The target is a bacterial VRR-NUC domain-containing protein.

Target sequence: MTEGQEQQAIMQWANMFQGKYPELALLHHIPNGGKRDKVTASILKREGVKPGVPDLCLPIPRGGYHGLYLELKAGNNVPTDNQLWWLERLSEQGYWAGWCVGADEAIKTIKKYLEGEK

Starting minibinder sequence: RYYADRIKIIKYKLSGTIEVRVLIRPIDSDDDDGDEKEMVGYTPDRRIVDRYIKELKKKYGDSAIIEEEEVEDDQ

Predicted structure:
Amino acid sequence: MTEGQEQQAIMQWANMFQGKYPELALLHHIPNGGKRDKVTASILKREGVKPGVPDLCLPIPRGGYHGLYLELKAGNNVPTDNQLWWLERLSEQGYWAGWCVGADEAIKTIKKYLEGEK
Amino acid sequence: RYYADRIKIIKYKLSGTIEVRVLIRPIDSDDDDGDEKEMVGYTPDRRIVDRYIKELKKKYGDSAIIEEEEVEDDQ
Repeated sequence: MTEGQEQQAIMQWANMFQGKYPELALLHHIPNGGKRDKVTASILKREGVKPGVPDLCLPIPRGGYHGLYLELKAGNNVPTDNQLWWLERLSEQGYWAGWCVGADEAIKTIKKYLEGEK
Repeated sequence: RYYADRIKIIKYKLSGTIEVRVLIRPIDSDDDDGDEKEMVGYTPDRRIVDRYIKELKKKYGDSAIIEEEEVEDDQ
């Protein structure tokens, strides 16, 4: 599966399970990458799109954290240096900051976060 | 600036999930004040863990204590 397909699977899960986890209504995607024409990319950059920001944000305080930021990976990919910089900065500010390979791992992680597990 | 104090690798036996937890500290902080922060990753593949550790060593150096364990999944 591509990273985009994994992202869609996570959001489909989140939409389906708001009965059990109402907080999932606030789970959202931060689109900071992908292919775009030059005009669109220039506009978004001027509007404040930044490379390396994690793909997902859940702004729900839990387990002593102010919220969760999650970088999604597909295949054999690991966080880049820029993505590690963001994870470090977000952790410094009191957020749960991490990364997962694939939607299944991401869903497990979000569940653990909402349940107060570290 | 931060350094990596500890890298914890935890393999969950039933799911096969591997957790990599990196504990970082400010280089210039007092060790007793509890400024430790965490970055956590989850992957099913040990080769991805090994690749990640290489990237961590590039960023933070080689000083981190690396711990590994296997645990039972809950349920």

All structures and binding effects described here are predicted by computation, not measured in a laboratory.

## Step 1: Y52W

The parent sequence, meaning the best design so far, is initially the starting binder. Its helix residue Y52 packs against target V78, P79, L84 and W99 and hydrogen-bonds to W99. If Y52W were the only difference, would predicted binding remain the same?

No, it would fall sharply. Tryptophan touches the same residues but loses the hydrogen bond, suggesting that this site suits tyrosine's hydroxyl and smaller ring.

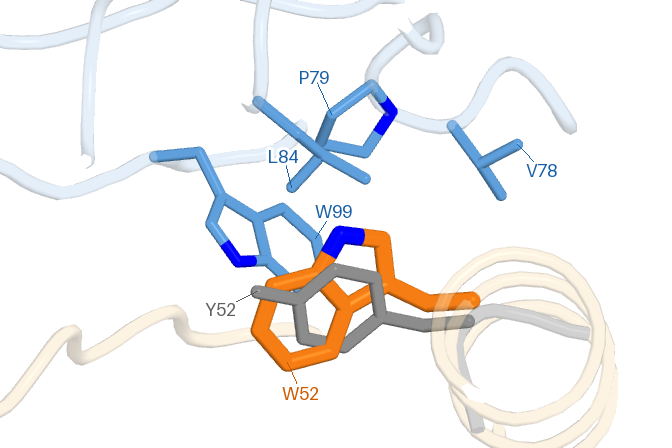
Y52W beside target V78, P79, L84 and W99, with the old side chain gray, the new one orange and target residues blue. In every panel, a dashed line is a polar contact in that particular model; only those that persist from model to model count as bonds in the text.

## Step 2: G41P

Binder G41, in the third strand, only grazes target W99. Is G41P predicted to strengthen or weaken binding?

It is predicted to weaken it greatly, and no reliable bound arrangement emerges. The flanking V40 and Y42 form backbone hydrogen bonds with a target strand, and proline, with its constrained backbone and missing amide hydrogen, probably distorts this pairing.

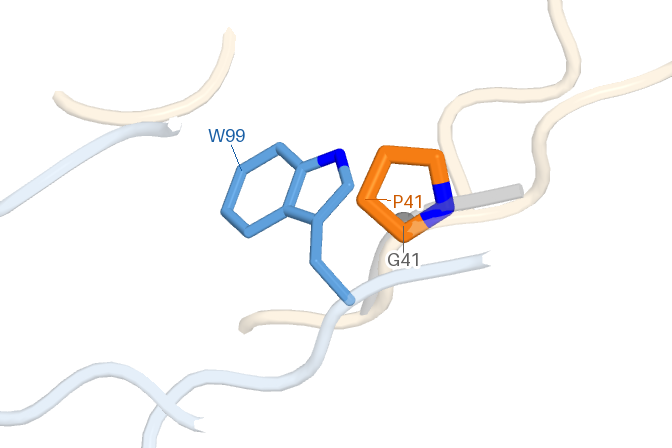
G41P overlaid on the parent's pose, near target W99.

## Step 3: Y2F and Y12M

In the binder's first strand, Y2 rests on target E88 and E92 and hydrogen-bonds to E92, while Y12 has no steady target contact. Is it correct to say that Y2F with Y12M outperforms the parent sequence in predicted binding?

No, performance is on par. F2 lies against target N76 instead, and M12 stays uninvolved. The bond to E92 seems dispensable here. The parent is kept, as it is after any tie or loss.

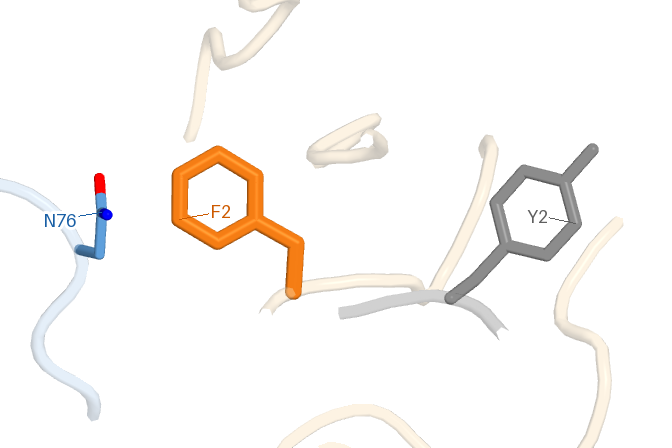
Y2F near target N76, with the old binder overlaid on the new pose.

## Step 4: K37R and E38I

In the binder's third strand, K37 lies against target S91 and E92, and the backbone of E38 hydrogen-bonds to S91. With K37R and E38I together, would predicted binding hold steady?

No, it would drop steeply, leaving no dependable pose. The mutations may disturb how this end of the strand meets the target helix, but their effects cannot be separated here.

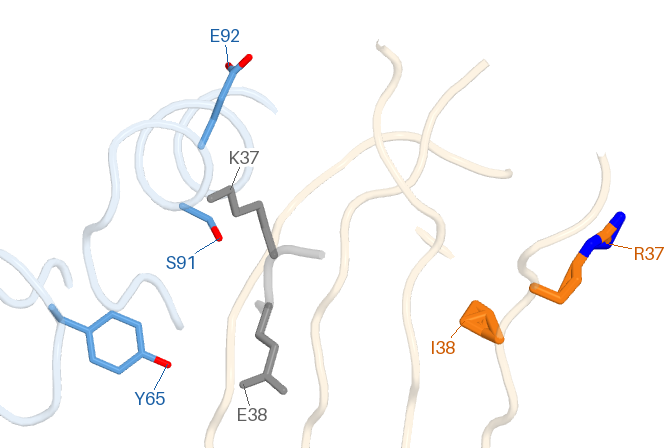
K37R and E38I overlaid on the parent's pose, near target Y65, S91 and E92.

## Step 5: T43I and D45G

Binder T43 ends the third strand and touches target V101, while D45, in the following loop, brushes target N76. Are T43I and D45G predicted to strengthen or weaken binding?

Neither; predicted binding stays about the same. I43 packs against target W99, G45 makes no steady contact, and binder I48 loses touch with W99. One hydrophobic contact may simply replace another.

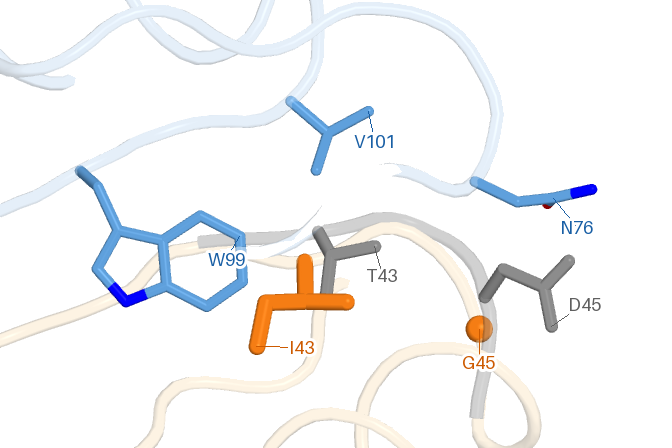
T43I and D45G near target N76, W99 and V101.

## Step 6: K37R

Binder K37, which rests on target S91 and E92, now changes alone. Is K37R expected to outperform the parent sequence?

No, it underperforms in predicted binding. Arginine keeps the charge and the same partners, but binder Y2 no longer packs on target E92, nor binder P44 on target V101. The bulkier tip may nudge the binder, though the local contacts do not explain the loss.

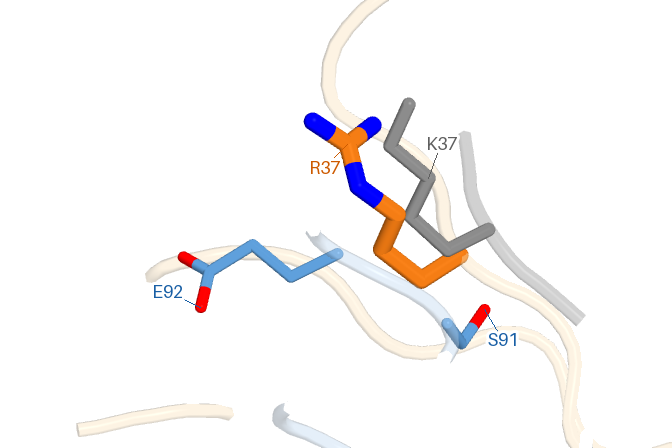
K37R beside target S91 and E92.

## Step 7: G41F and Y52F

Binder G41 barely reaches target W99, whereas Y52 hydrogen-bonds to it and also covers V78, P79 and L84. Would G41F with Y52F leave predicted binding unchanged?

No, it would decrease greatly, with no trustworthy pose. Y52F removes the bonding hydroxyl, and G41F adds a ring where there may be little room. Either could be responsible.

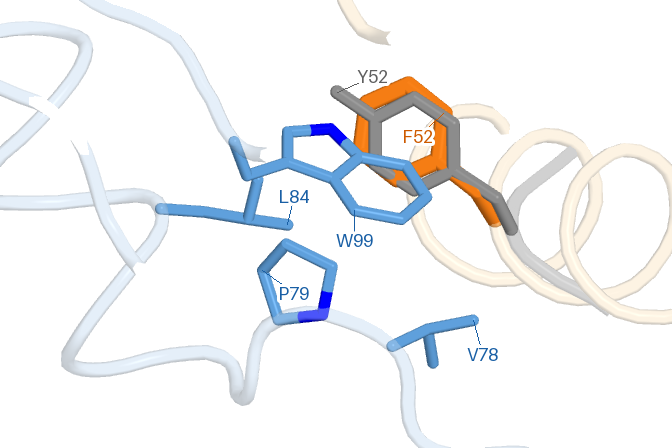
Y52F overlaid on the parent's pose, near target V78, P79, L84 and W99.

## Step 8: R21M and E55D

In the binder's second strand, R21 hydrogen-bonds to the backbone of target K118, and in its helix E55 grazes target V78. Do R21M and E55D strengthen or weaken predicted binding?

They weaken it severely, and the model finds no convincing complex. Methionine cannot make arginine's hydrogen bond, and aspartate favors helices less than glutamate does, so both may contribute.

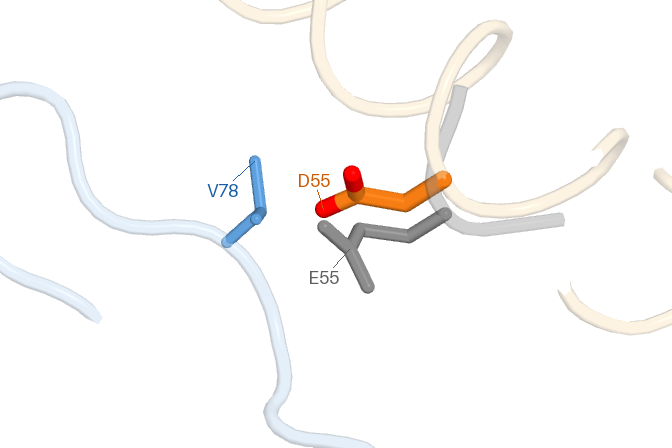
E55D near target V78.

## Step 9: Y12F

Binder Y12, in the first strand, makes no lasting contact with the target. Does Y12F beat the parent sequence in predicted binding?

No, the two are about level. F12 makes no lasting contact either, so the missing hydroxyl probably has no role at the interface.

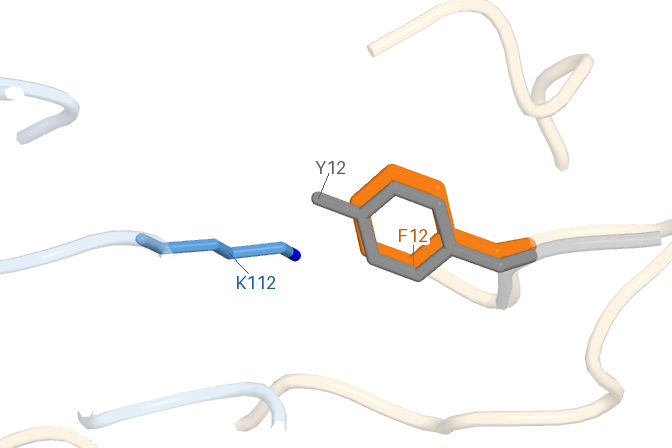
Y12F with target K112.

## Step 10: K37I

Binder K37 lies along target S91 and E92. If K37I were the only difference from the parent sequence, would predicted binding remain the same?

Yes, roughly. I37 has no steady target contact, and the binder sits in a different pose. Lysine therefore seems replaceable, although the tie does not show that the original pose tolerates isoleucine.

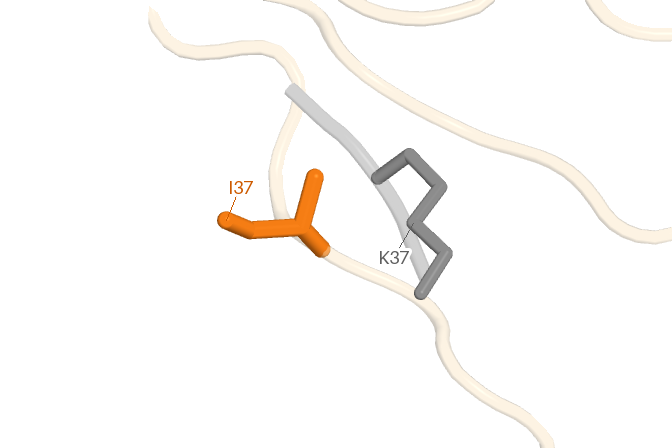
K37I with the old binder overlaid on the new pose and no target residue close enough to draw.

## Step 11: R25K and I48Y

Binder R25, in the second strand, has no steady target contact, while I48, in the helix, packs against target N76, W99 and V101. Are R25K and I48Y predicted to strengthen or weaken binding?

They are predicted to strengthen it, and both enter the parent sequence. Y48 keeps isoleucine's partners, reaches target K73, N77 and V78, and hydrogen-bonds to the N77 backbone. K25 remains uninvolved. The tyrosine's fit against this loop is the likelier cause, though it is not tested alone.

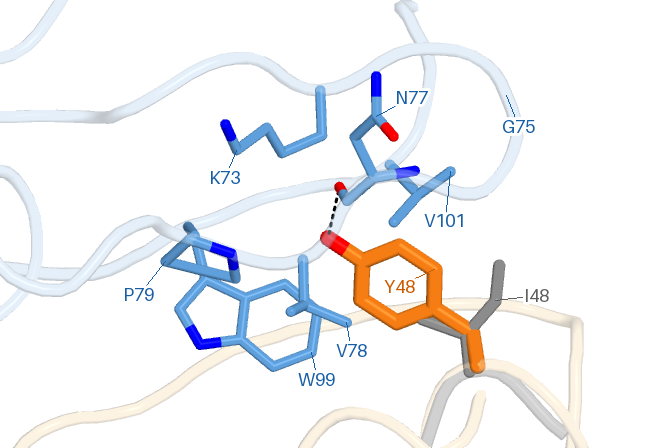
I48Y among target K73, G75, N77, V78, P79, W99 and V101.

## Step 12: K37R and K59Q

Binder K37 touches target S91 and E92, and helix residue K59 forms a salt bridge with target D81 while resting on L84. Is it correct that K37R with K59Q outperforms the updated parent in predicted binding?

No, it falls far short and has no reliable pose. K37R was already unfavorable alone, and neutral glutamine cannot form the salt bridge, which may add to the damage.

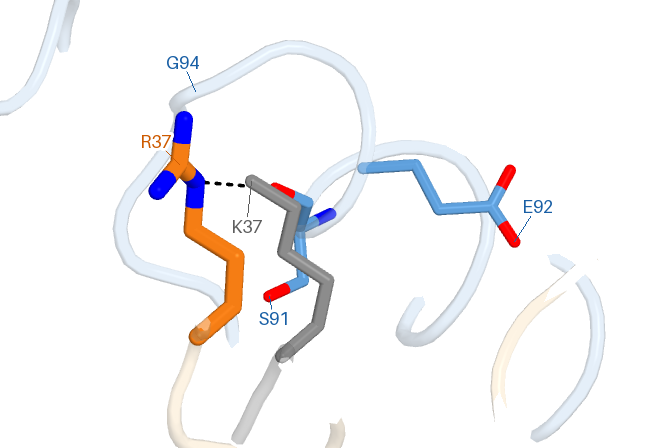
K37R near target S91, E92 and G94.

## Step 13: M39Q and L56A

Binder M39, in the third strand, packs against target L87 and E88, and helix residue L56 lightly touches target L84. Would predicted binding stay the same with M39Q and L56A?

No, it would decline sharply, with no credible bound arrangement. One mutation adds polarity and the other removes bulk, so together they probably erode the hydrophobic surface facing the target's leucines.

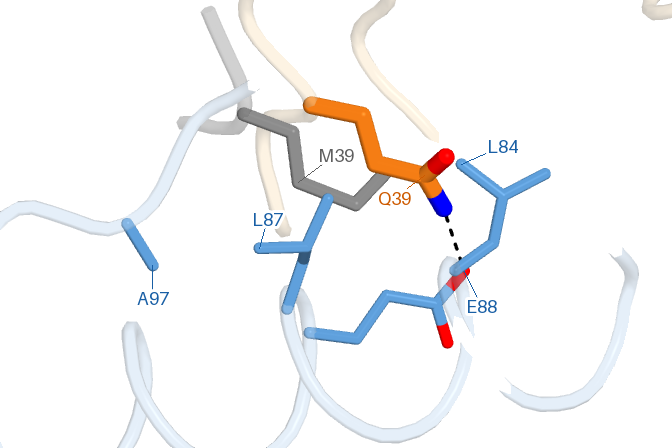
M39Q near target L84, L87, E88 and A97.

## Step 14: E38Q and Y60R

The backbone of binder E38 hydrogen-bonds to target S91, while Y60, in the helix, both packs against and hydrogen-bonds to target E88. Do E38Q and Y60R raise or lower predicted binding?

They lower it greatly. Q38 retains the backbone bond, but R60 finds no steady partner despite being opposite in charge to E88. Losing the tyrosine is the more plausible cause, although E38Q may contribute.

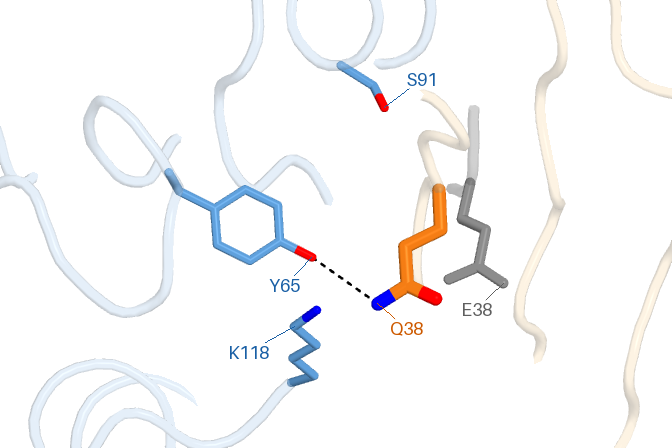
E38Q near target Y65, S91 and K118.

## Step 15: K59R

Binder K59 pairs its charge with target D81 and lies against L84. Is K59R expected to outperform the parent sequence?

Yes, it does better in predicted binding and is carried forward. R59 forms salt bridges with target D81 and E88 and packs on L84 and W85. Arginine's broad, flat charged group probably spans this acidic stretch better, outweighing the nearby positive charge of target R89.

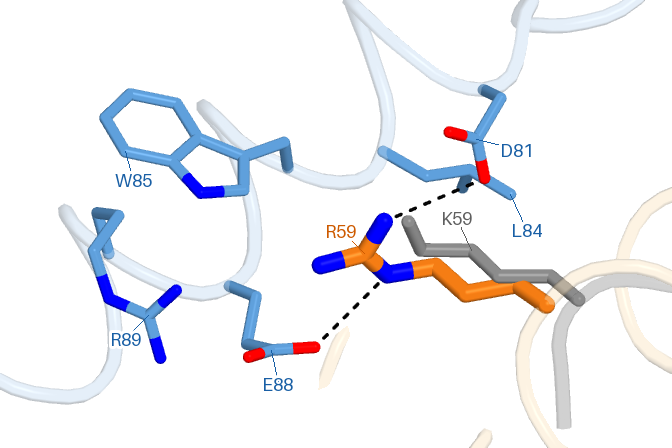
K59R among target D81, L84, W85, E88 and R89.

## Step 16: Y2F and L56F

Binder Y2 contacts target E88 and hydrogen-bonds to E92, and in the current parent L56 packs against target L84. Would Y2F with L56F preserve predicted binding?

No, it would decrease markedly. F2 only skims target R89 and E92, F56 has no steady contact, and binder Y52 and R59 lose their packing on target L84 and W85, respectively. Since Y2F was tolerated in step 3, the larger residue at 56 is the likelier culprit, perhaps by displacing the helix.

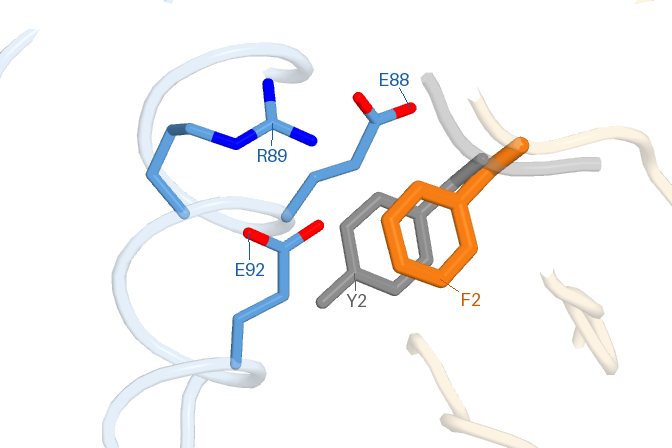
Y2F near target E88, R89 and E92.

## Step 17: P44V and E55R

Binder loop residue P44 rests on target V101, while E55 only brushes the target stretch from V78 to D81, along with L84. Are P44V and E55R predicted to strengthen or weaken binding?

They are predicted to strengthen it, and both join the parent sequence. R55 packs on target V78 and L84 and hydrogen-bonds to the P79 backbone, whereas V44 just grazes target E105. Arginine's reach and the removal of a negative charge near target D81 could explain the gain, but neither mutation is isolated.

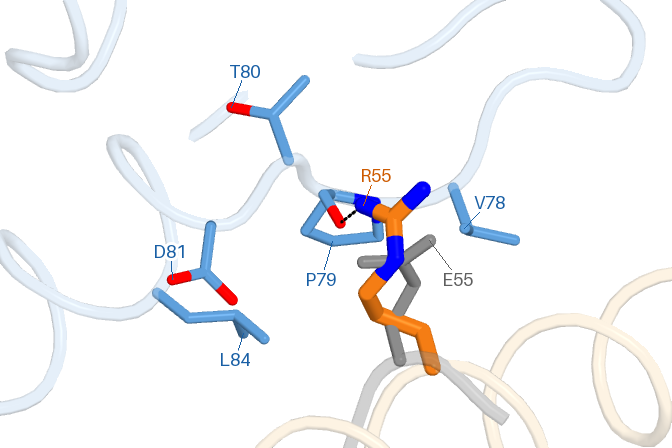
E55R beside target V78, P79, T80, D81 and L84.

## Step 18: Y48G and Y52V

Binder Y48 covers target K73, N76, N77, V78, W99 and V101 and hydrogen-bonds to the N77 backbone. Y52 touches target V78, P79 and W99, hydrogen-bonding to W99. Does Y48G with Y52V outperform the parent sequence in predicted binding?

No, it underperforms badly. G48 barely reaches N76 and V78, and V52 retains only packing on V78 and W99. Removing both rings and their hydrogen bonds probably leaves this patch poorly covered.

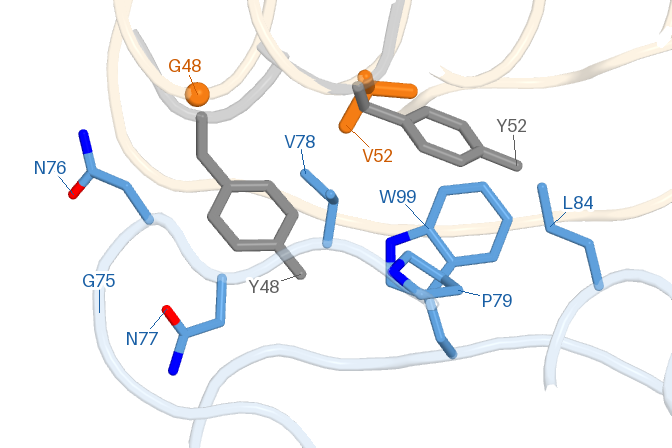
Y48G and Y52V near target G75, N76, N77, V78, P79, L84 and W99.

## What the predictions favor

The best design comes from step 17 and carries R25K, P44V, I48Y, E55R and K59R. Its interface is modelled with confidence, and its predicted binding is far better than that of the starting binder.

Final sequence: RYYADRIKIIKYKLSGTIEVRVLIKPIDSDDDDGDEKEMVGYTVDRRYVDRYIKRLKKRYGDSAIIEEEEVEDDQ

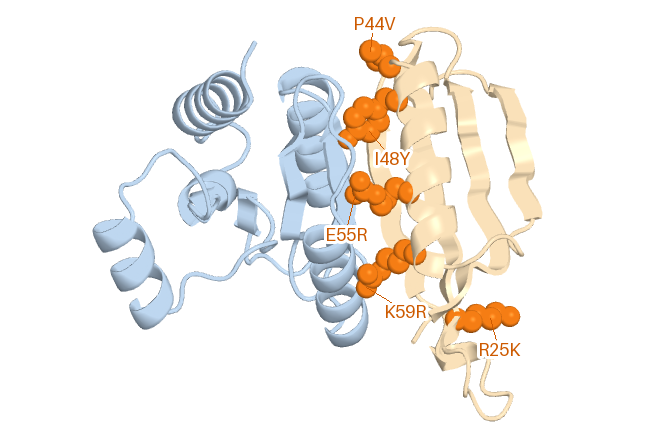
The final complex, with the target pale blue, the binder pale orange and side chains that differ from the start as orange spheres.

The predictions favor a binder that pairs a strand with the target and lays a helix alongside. Binder V40 and Y42 make backbone hydrogen bonds with target W99 and V101, with glycine between them at 41. On the helix, tyrosines at 48 and 52 cover target W99 and the loop around V78, supplying both rings and hydrogen bonds. Arginine at 55 reaches the target's P79 backbone, arginine at 59 engages D81 and E88, and tyrosine at 60 also meets E88. Hydrophobic M39 and L56 appear to suit the surface around target L84 and L87, although that evidence, like that for 48, 55 and 60, comes from paired mutations.

Binder position 12 tolerates change, and in some settings so do 2, 43 and 45. The clearest things to avoid are proline at 41, tryptophan at 52 and arginine at 37. Paired mutations also caution against bulk at 41, resizing L56, making M39 polar, neutralizing position 59, and giving up the tyrosines at 48, 52 or 60.